A computed minibinder on the HipA N-terminal domain, followed one replacement at a time

The binder covers a mostly greasy surface at one end of the target, the N-terminal domain of a HipA domain-containing protein from Bacteroidota. Helical segments supply a row of aromatic and aliphatic side chains, with charged residues around them, and the edge of a nearby strand offers free backbone groups. The structures and the effects on binding were all computed, from modelled interfaces, and none was measured at the bench. Whether any of these designs really binds is unknown.

Target sequence: MMFKNIFYRFLKNEEQEDLYIPESSDTFFALFYKDLIIGKLSVKNGVWEFRYSESFKNQDIVQKIIDFPDTEKIYISDKLWPFFAHRIPGLAQPSVKKIIEEENIDHDNEVDLLKRFGHKSIANPFELTPELG

Starting minibinder, 79 residues: EPFYEKYKVNPEDLEPLTKKEFEIIRNNATRFALFLKDEFKGDDPSYYEDKDGNLWIQISPDMIVYISPELGIGPVKKQ

This is the structural model for those sequences.
Amino acid sequence: MMFKNIFYRFLKNEEQEDLYIPESSDTFFALFYKDLIIGKLSVKNGVWEFRYSESFKNQDIVQKIIDFPDTEKIYISDKLWPFFAHRIPGLAQPSVKKIIEEENIDHDNEVDLLKRFGHKSIANPFELTPELG
Amino acid sequence: EPFYEKYKVNPEDLEPLTKKEFEIIRNNATRFALFLKDEFKGDDPSYYEDKDGNLWIQISPDMIVYISPELGIGPVKKQ
């Protein structure tokens, strides 16, 4: 009964409607190397998930990402991994402040910041593209 | 080589699930993995989906929870 009791506590601690109904805040990103999809990054209620695509797993030219060494795992975090998070520039930079003000971006919303600024990285050749959901 | 082949599932260690209970876990696997991690004070949660549709939720280097619509939910041991 140990794990069944844990499951019942899980149900009590979550709103049951949220467990059955897709939330409007679900956001998806695709990670690309050129035309090859590498994987998908998603976020739901502040919980991030990353998984490699089947296309990536079926080729051996592009190497796996060091931060995600197991291509069969679905990675979970309540904090955006540095591989993605460093794509968001320092918000104190004058040019970034101007963009945030002109486009009415919520500077406290990491997902919105990632959508606007996260396409390219100076640390790797992978491009991150928001998906129309 | 699938990760979970290193582990032995003992049906006597598992608690049965209804089909509905399994589907709730499957549809919310990320949230359930985080809940399990907090319950057992683990870290770095992840999960695998095997060919038969079973879930293998890892919540620490030494702890994996197996979840099957046919056999139920419970811990697994390394062979």

In the starting model, the binder's helix 1 lay across the target's helical surface. Binder I24, I25, F32 and F35 packed among target F7, F10, I6 and Y20, while binder E21 paired with target K4 and binder E39 with target R9. Just before that helix, the side chain of binder E15 hydrogen-bonded to the backbone of target M1 to K4. Binder Y47 ran alongside the target strand at I74, and binder V65, I73 and P75 gathered around target F3. Each variant below was compared with the working design, meaning the best one so far.

The first variant carried E to I at position 39, on helix 1 of the binder, and its predicted binding was about the same. E39 had made a salt bridge with target R9; I39 packed on target I6 instead. A likely reading is that a greasy contact made up for the lost charge pair. The working design stayed as it was.

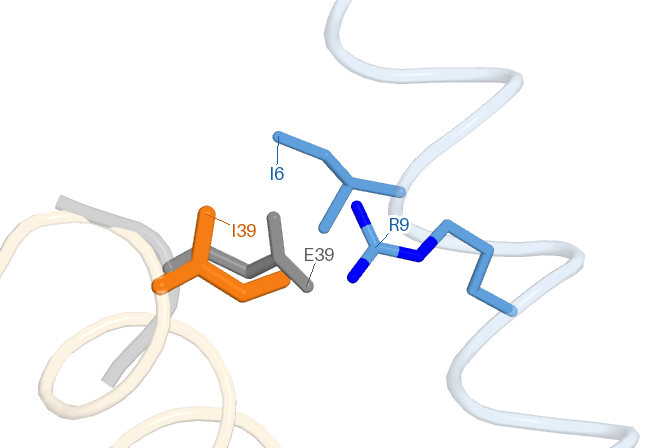
Close-up of E to I at position 39, with the old side chain in gray, the new one in orange and target residues I6 and R9 in blue. These views use one predicted model apiece and draw its polar contacts as dashes; the text counts only contacts that most of the models share.

Next came a double variant, I to V at position 24 and Y to V at position 47, and it was predicted to weaken binding. I24 had packed on target F7 and Y20 from helix 1. Y47, on the binder's first strand, had packed on target I74 and I76 and shared a backbone hydrogen bond with I74. The model gave no reliable placement for the variant, so its new contacts cannot be described. Both replacements shorten a side chain that was packed on the target, which may have cost contact, but the pair does not show which mattered more. It was not kept.

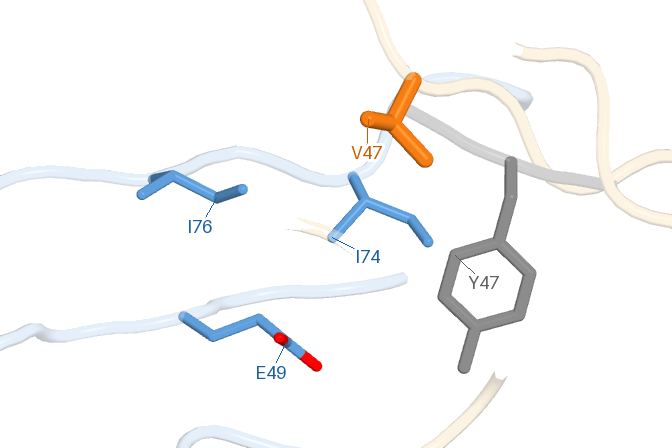
Close-up of Y to V at position 47, with target residues E49, I74 and I76.

Another double variant changed neighbors on helix 1, L to F at position 34 and F to V at position 35, and predicted binding was far weaker. L34 had packed on target V47 and I76, and F35 on target I6, R9, F10 and N13. Again the variant had no dependable pose. One side chain grew and the other shrank, so a poor fit on both sides is plausible, though the two effects cannot be separated. The working design was unchanged.

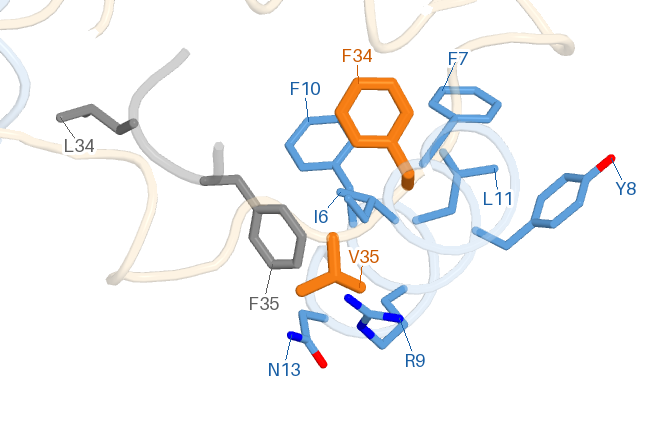
Close-up of L to F at position 34 and F to V at position 35, laid onto the earlier design's pose, with target residues I6, F7, Y8, R9, F10, L11 and N13.

I to F at position 73, on the binder's last strand, left predicted affinity about level. I73 had packed on target F3; the larger F73 reached F3, K4 and F7. Meanwhile binder E15 and L17 lost their packing on K4, and binder Y48 lost its packing on D70. The gains and losses probably offset each other. The replacement was not carried forward.

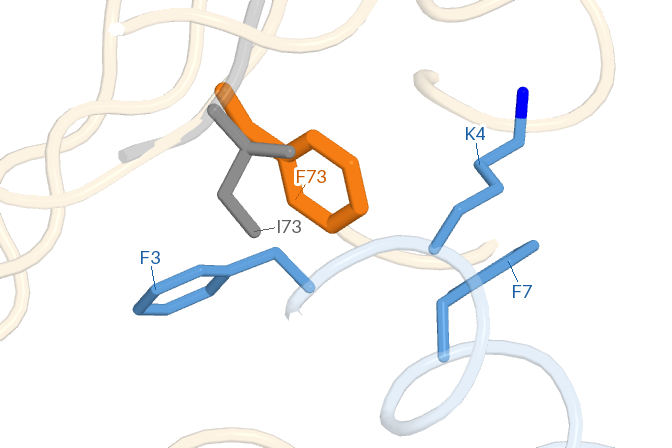
Close-up of I to F at position 73, with target residues F3, K4 and F7.

The following variant joined Y to L at position 47 with V to I at position 65, and it was expected to reduce affinity. Y47 had the strand-edge contacts already described, and V65, on the binder's third strand, packed on target F3. No trustworthy pose came out for the variant. L47 is greasy but lacks the ring and hydroxyl of tyrosine, which may have hurt; from this pair alone, the part played by I65 stayed open. The working design stood.

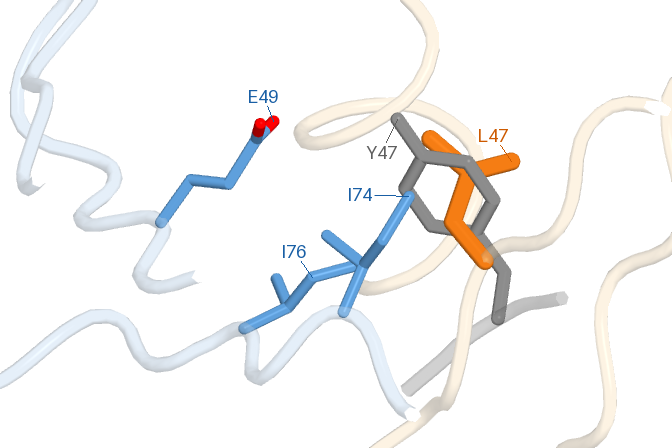
Close-up of Y to L at position 47, with target residues E49, I74 and I76.

Q to K at position 58, on the binder's second strand, was predicted to strengthen binding. The contacts do not explain why. Q58 had hydrogen-bonded to target K73, whereas K58 held no steady contact with the target, and a few packing contacts made by binder E15 and P45 also disappeared. The replacement was kept, and K58 became part of the working design.

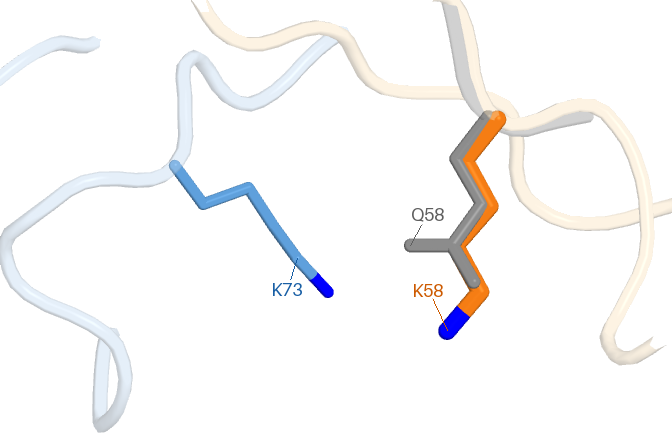
Close-up of Q to K at position 58, with target residue K73.

Y to F at position 47 took away a single hydroxyl group, and predicted binding was far weaker. In the working design Y47 now hydrogen-bonded to target E49, besides packing on I74 and I76 and pairing with the backbone of I74. Phenylalanine keeps the ring but cannot make a side-chain hydrogen bond, so the lost partner for E49 is a reasonable suspect. The variant's own pose was too uncertain to confirm this. Y47 was retained.

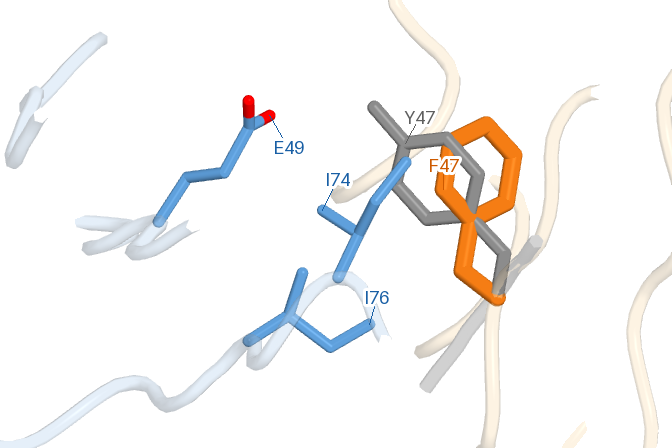
Close-up of Y to F at position 47, with target residues E49, I74 and I76.

T to W at position 30, on helix 1, was also predicted to weaken binding greatly. T30 had packed on target V47 and I76 and hydrogen-bonded to E49. Tryptophan is much larger, and it probably had too little room where the small threonine sat close to the target. The model could not place the variant with confidence. T30 stayed.

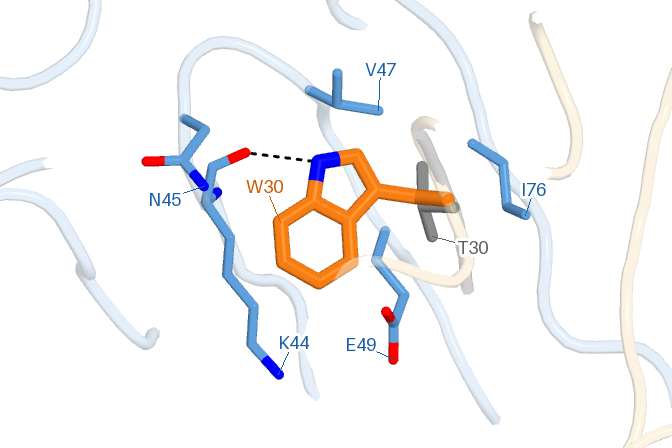
Close-up of T to W at position 30, with target residues K44, N45, V47, E49 and I76.

With F to I at position 32, in the middle of helix 1, predicted binding was weaker. F32 had packed on target F7 and F10; I32 kept only F10. Binder F40 and M63 also lost packing, on M2 and F3 respectively, while binder L36 gained a contact with I6. The smaller, non-aromatic side chain likely filled less of the space between the two phenylalanines. F32 remained.

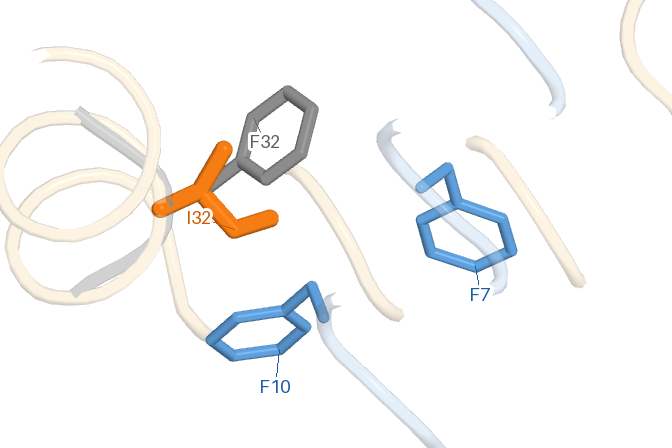
Close-up of F to I at position 32, with target residues F7 and F10.

G to N at position 74, on the last strand, left the variant with much weaker predicted binding. G74 had only grazed target F3, so little direct contact was at stake. Asparagine adds a polar side chain where there had been none, and crowding near F3 is a possible cause, but no reliable pose was available to check it. The glycine was kept.

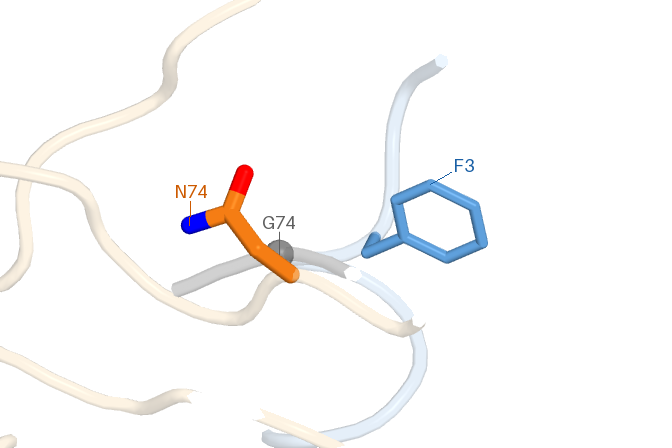
Close-up of G to N at position 74, with target residue F3.

V to I at position 65, now tried alone, was predicted to strengthen binding. Both side chains packed on target F3. Binder E15 gained packing on the same residue, and binder M63 lost it. The extra carbon of isoleucine may simply cover F3 a little better. This result also makes L47 the likelier source of the loss in the earlier pair, although the working design had changed in between. I65 was carried forward.

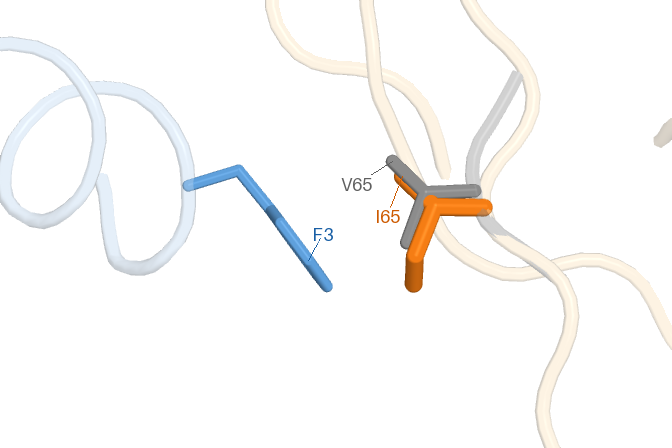
Close-up of V to I at position 65, with target residue F3.

A variant with L to V at position 14 and T to S at position 30 came next, and its predicted binding was stronger. Position 14, in the loop before helix 1, had no steady contact with the target before or after. S30 kept the hydrogen bond to target E49 and the packing on I76, but gave up the packing on V47. Serine retains threonine's hydroxyl in a smaller side chain, so the key contact could survive. Nothing in the contacts accounts for the gain, and the two replacements were not separated. Both joined the working design.

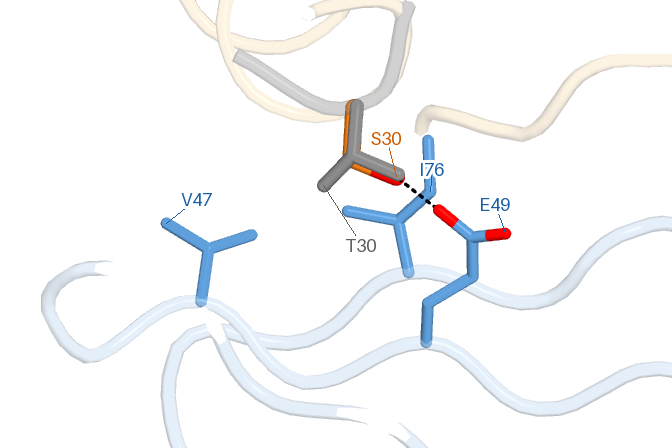
Close-up of T to S at position 30, with target residues V47, E49 and I76.

E to K at position 23, on helix 1, had almost no effect on predicted affinity. Neither side chain made a steady contact with the target, which fits the small response even to a reversal of charge. E23 was left in place.

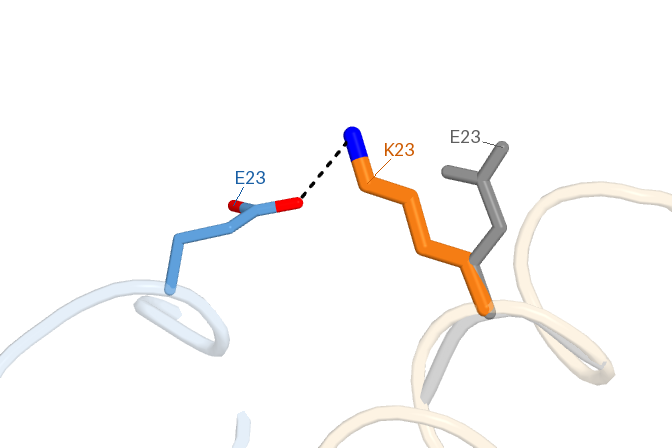
Close-up of E to K at position 23 of the binder, with target residue E23.

A to V at position 33 and I to M at position 65 were combined in one variant, and predicted binding was weaker. V33 packed on target I76, which A33 had only just met, and M65 still packed on F3. Binder D44 and P45 gained contacts with K73 and I76. Against that, E15 lost its hydrogen bond to the backbone of M2, and F40 lost its packing on M2 and F3. Those losses may have outweighed the gains, but the pair does not say which replacement was responsible. A33 and I65 stayed.

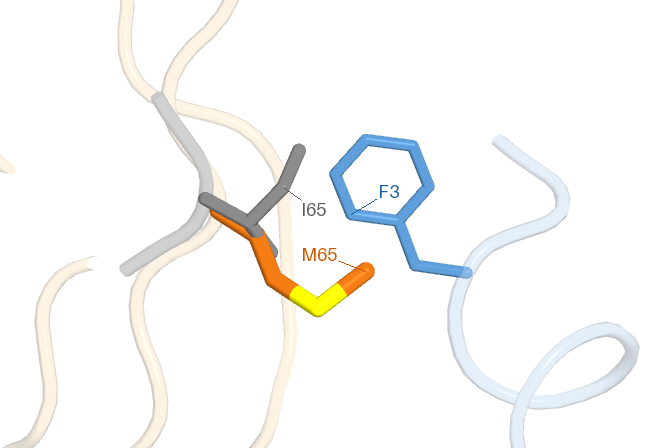
Close-up of I to M at position 65, with target residue F3.

F to R at position 32 was predicted to weaken binding severely. F32 had again been packed on target F7 and F10. Arginine puts a positive charge beside two aromatic, nonpolar side chains, a poor match that probably explains much of the loss, though the variant had no dependable pose. F32 was kept.

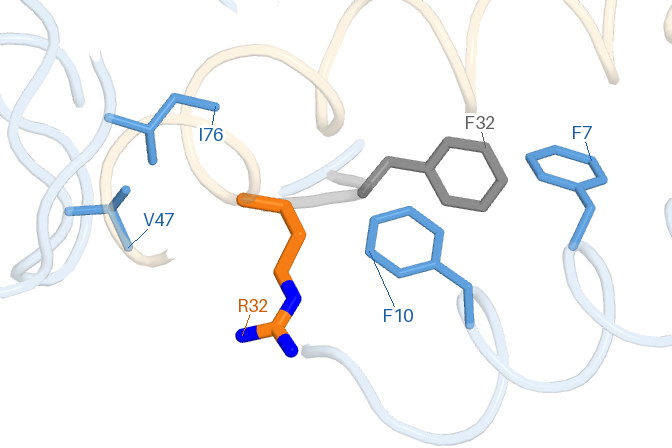
Close-up of F to R at position 32, laid onto the earlier design's pose, with target residues F7, F10, V47 and I76.

The last variant, E to D at position 15, showed about the same predicted binding. D15 kept the side-chain hydrogen bonds to the backbone of target M1 to K4 and the packing on M1 and K4, losing only the packing on F3. Aspartate has the same charge on a shorter side chain, which likely explains why so little changed. E15 remained.

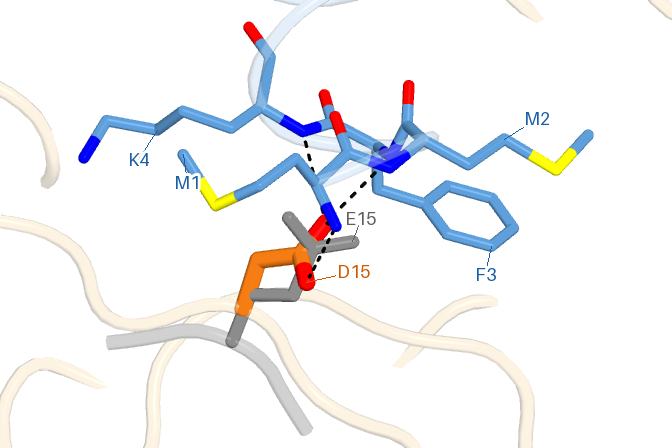
Close-up of E to D at position 15, with target residues M1, M2, F3 and K4.

The overall best was therefore the working design carrying V14, S30, K58 and I65, and its predicted binding was far stronger than that of the starting design.

Final minibinder: EPFYEKYKVNPEDVEPLTKKEFEIIRNNASRFALFLKDEFKGDDPSYYEDKDGNLWIKISPDMIIYISPELGIGPVKKQ

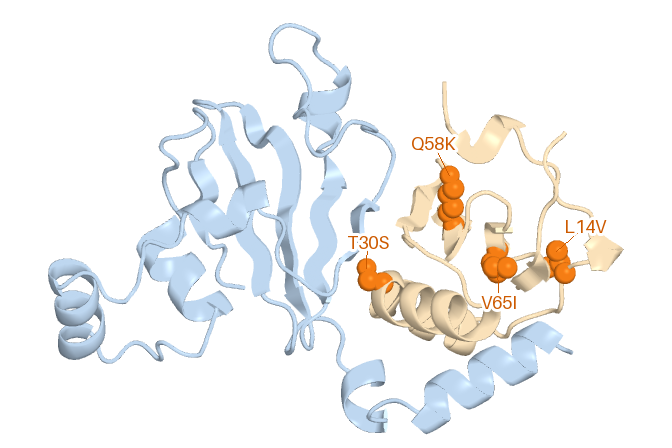
The whole final complex, with the target in pale blue, the binder in pale orange and the side chains that differ from the start as orange spheres.

Taken together, the predictions favor a binder that meets this target's helical face with a greasy helix. At position 32, between target F7 and F10, they favor phenylalanine; isoleucine was weaker and arginine much weaker. Binder L34 and F35 seem best left alone, though they were only changed together. At position 47, beside target E49, I74 and I76, they favor tyrosine: phenylalanine alone did badly, and leucine and valine did poorly in pairs. Position 30 calls for a small side chain with a hydroxyl to meet target E49, and tryptophan there is to be avoided.

Around target F3, isoleucine at position 65 is favored over valine, with methionine doubtful because it was tested only alongside V33. Position 73 accepts isoleucine or phenylalanine, while position 74 is better left as glycine. An acidic side chain at position 15, glutamate or aspartate, suits the exposed backbone at the start of the target. The salt bridge from position 39 to target R9 appears replaceable by a greasy contact, and position 23 seems free to vary. Lysine at position 58 is favored for reasons the contacts do not reveal, a reminder that counting contacts alone would have missed it.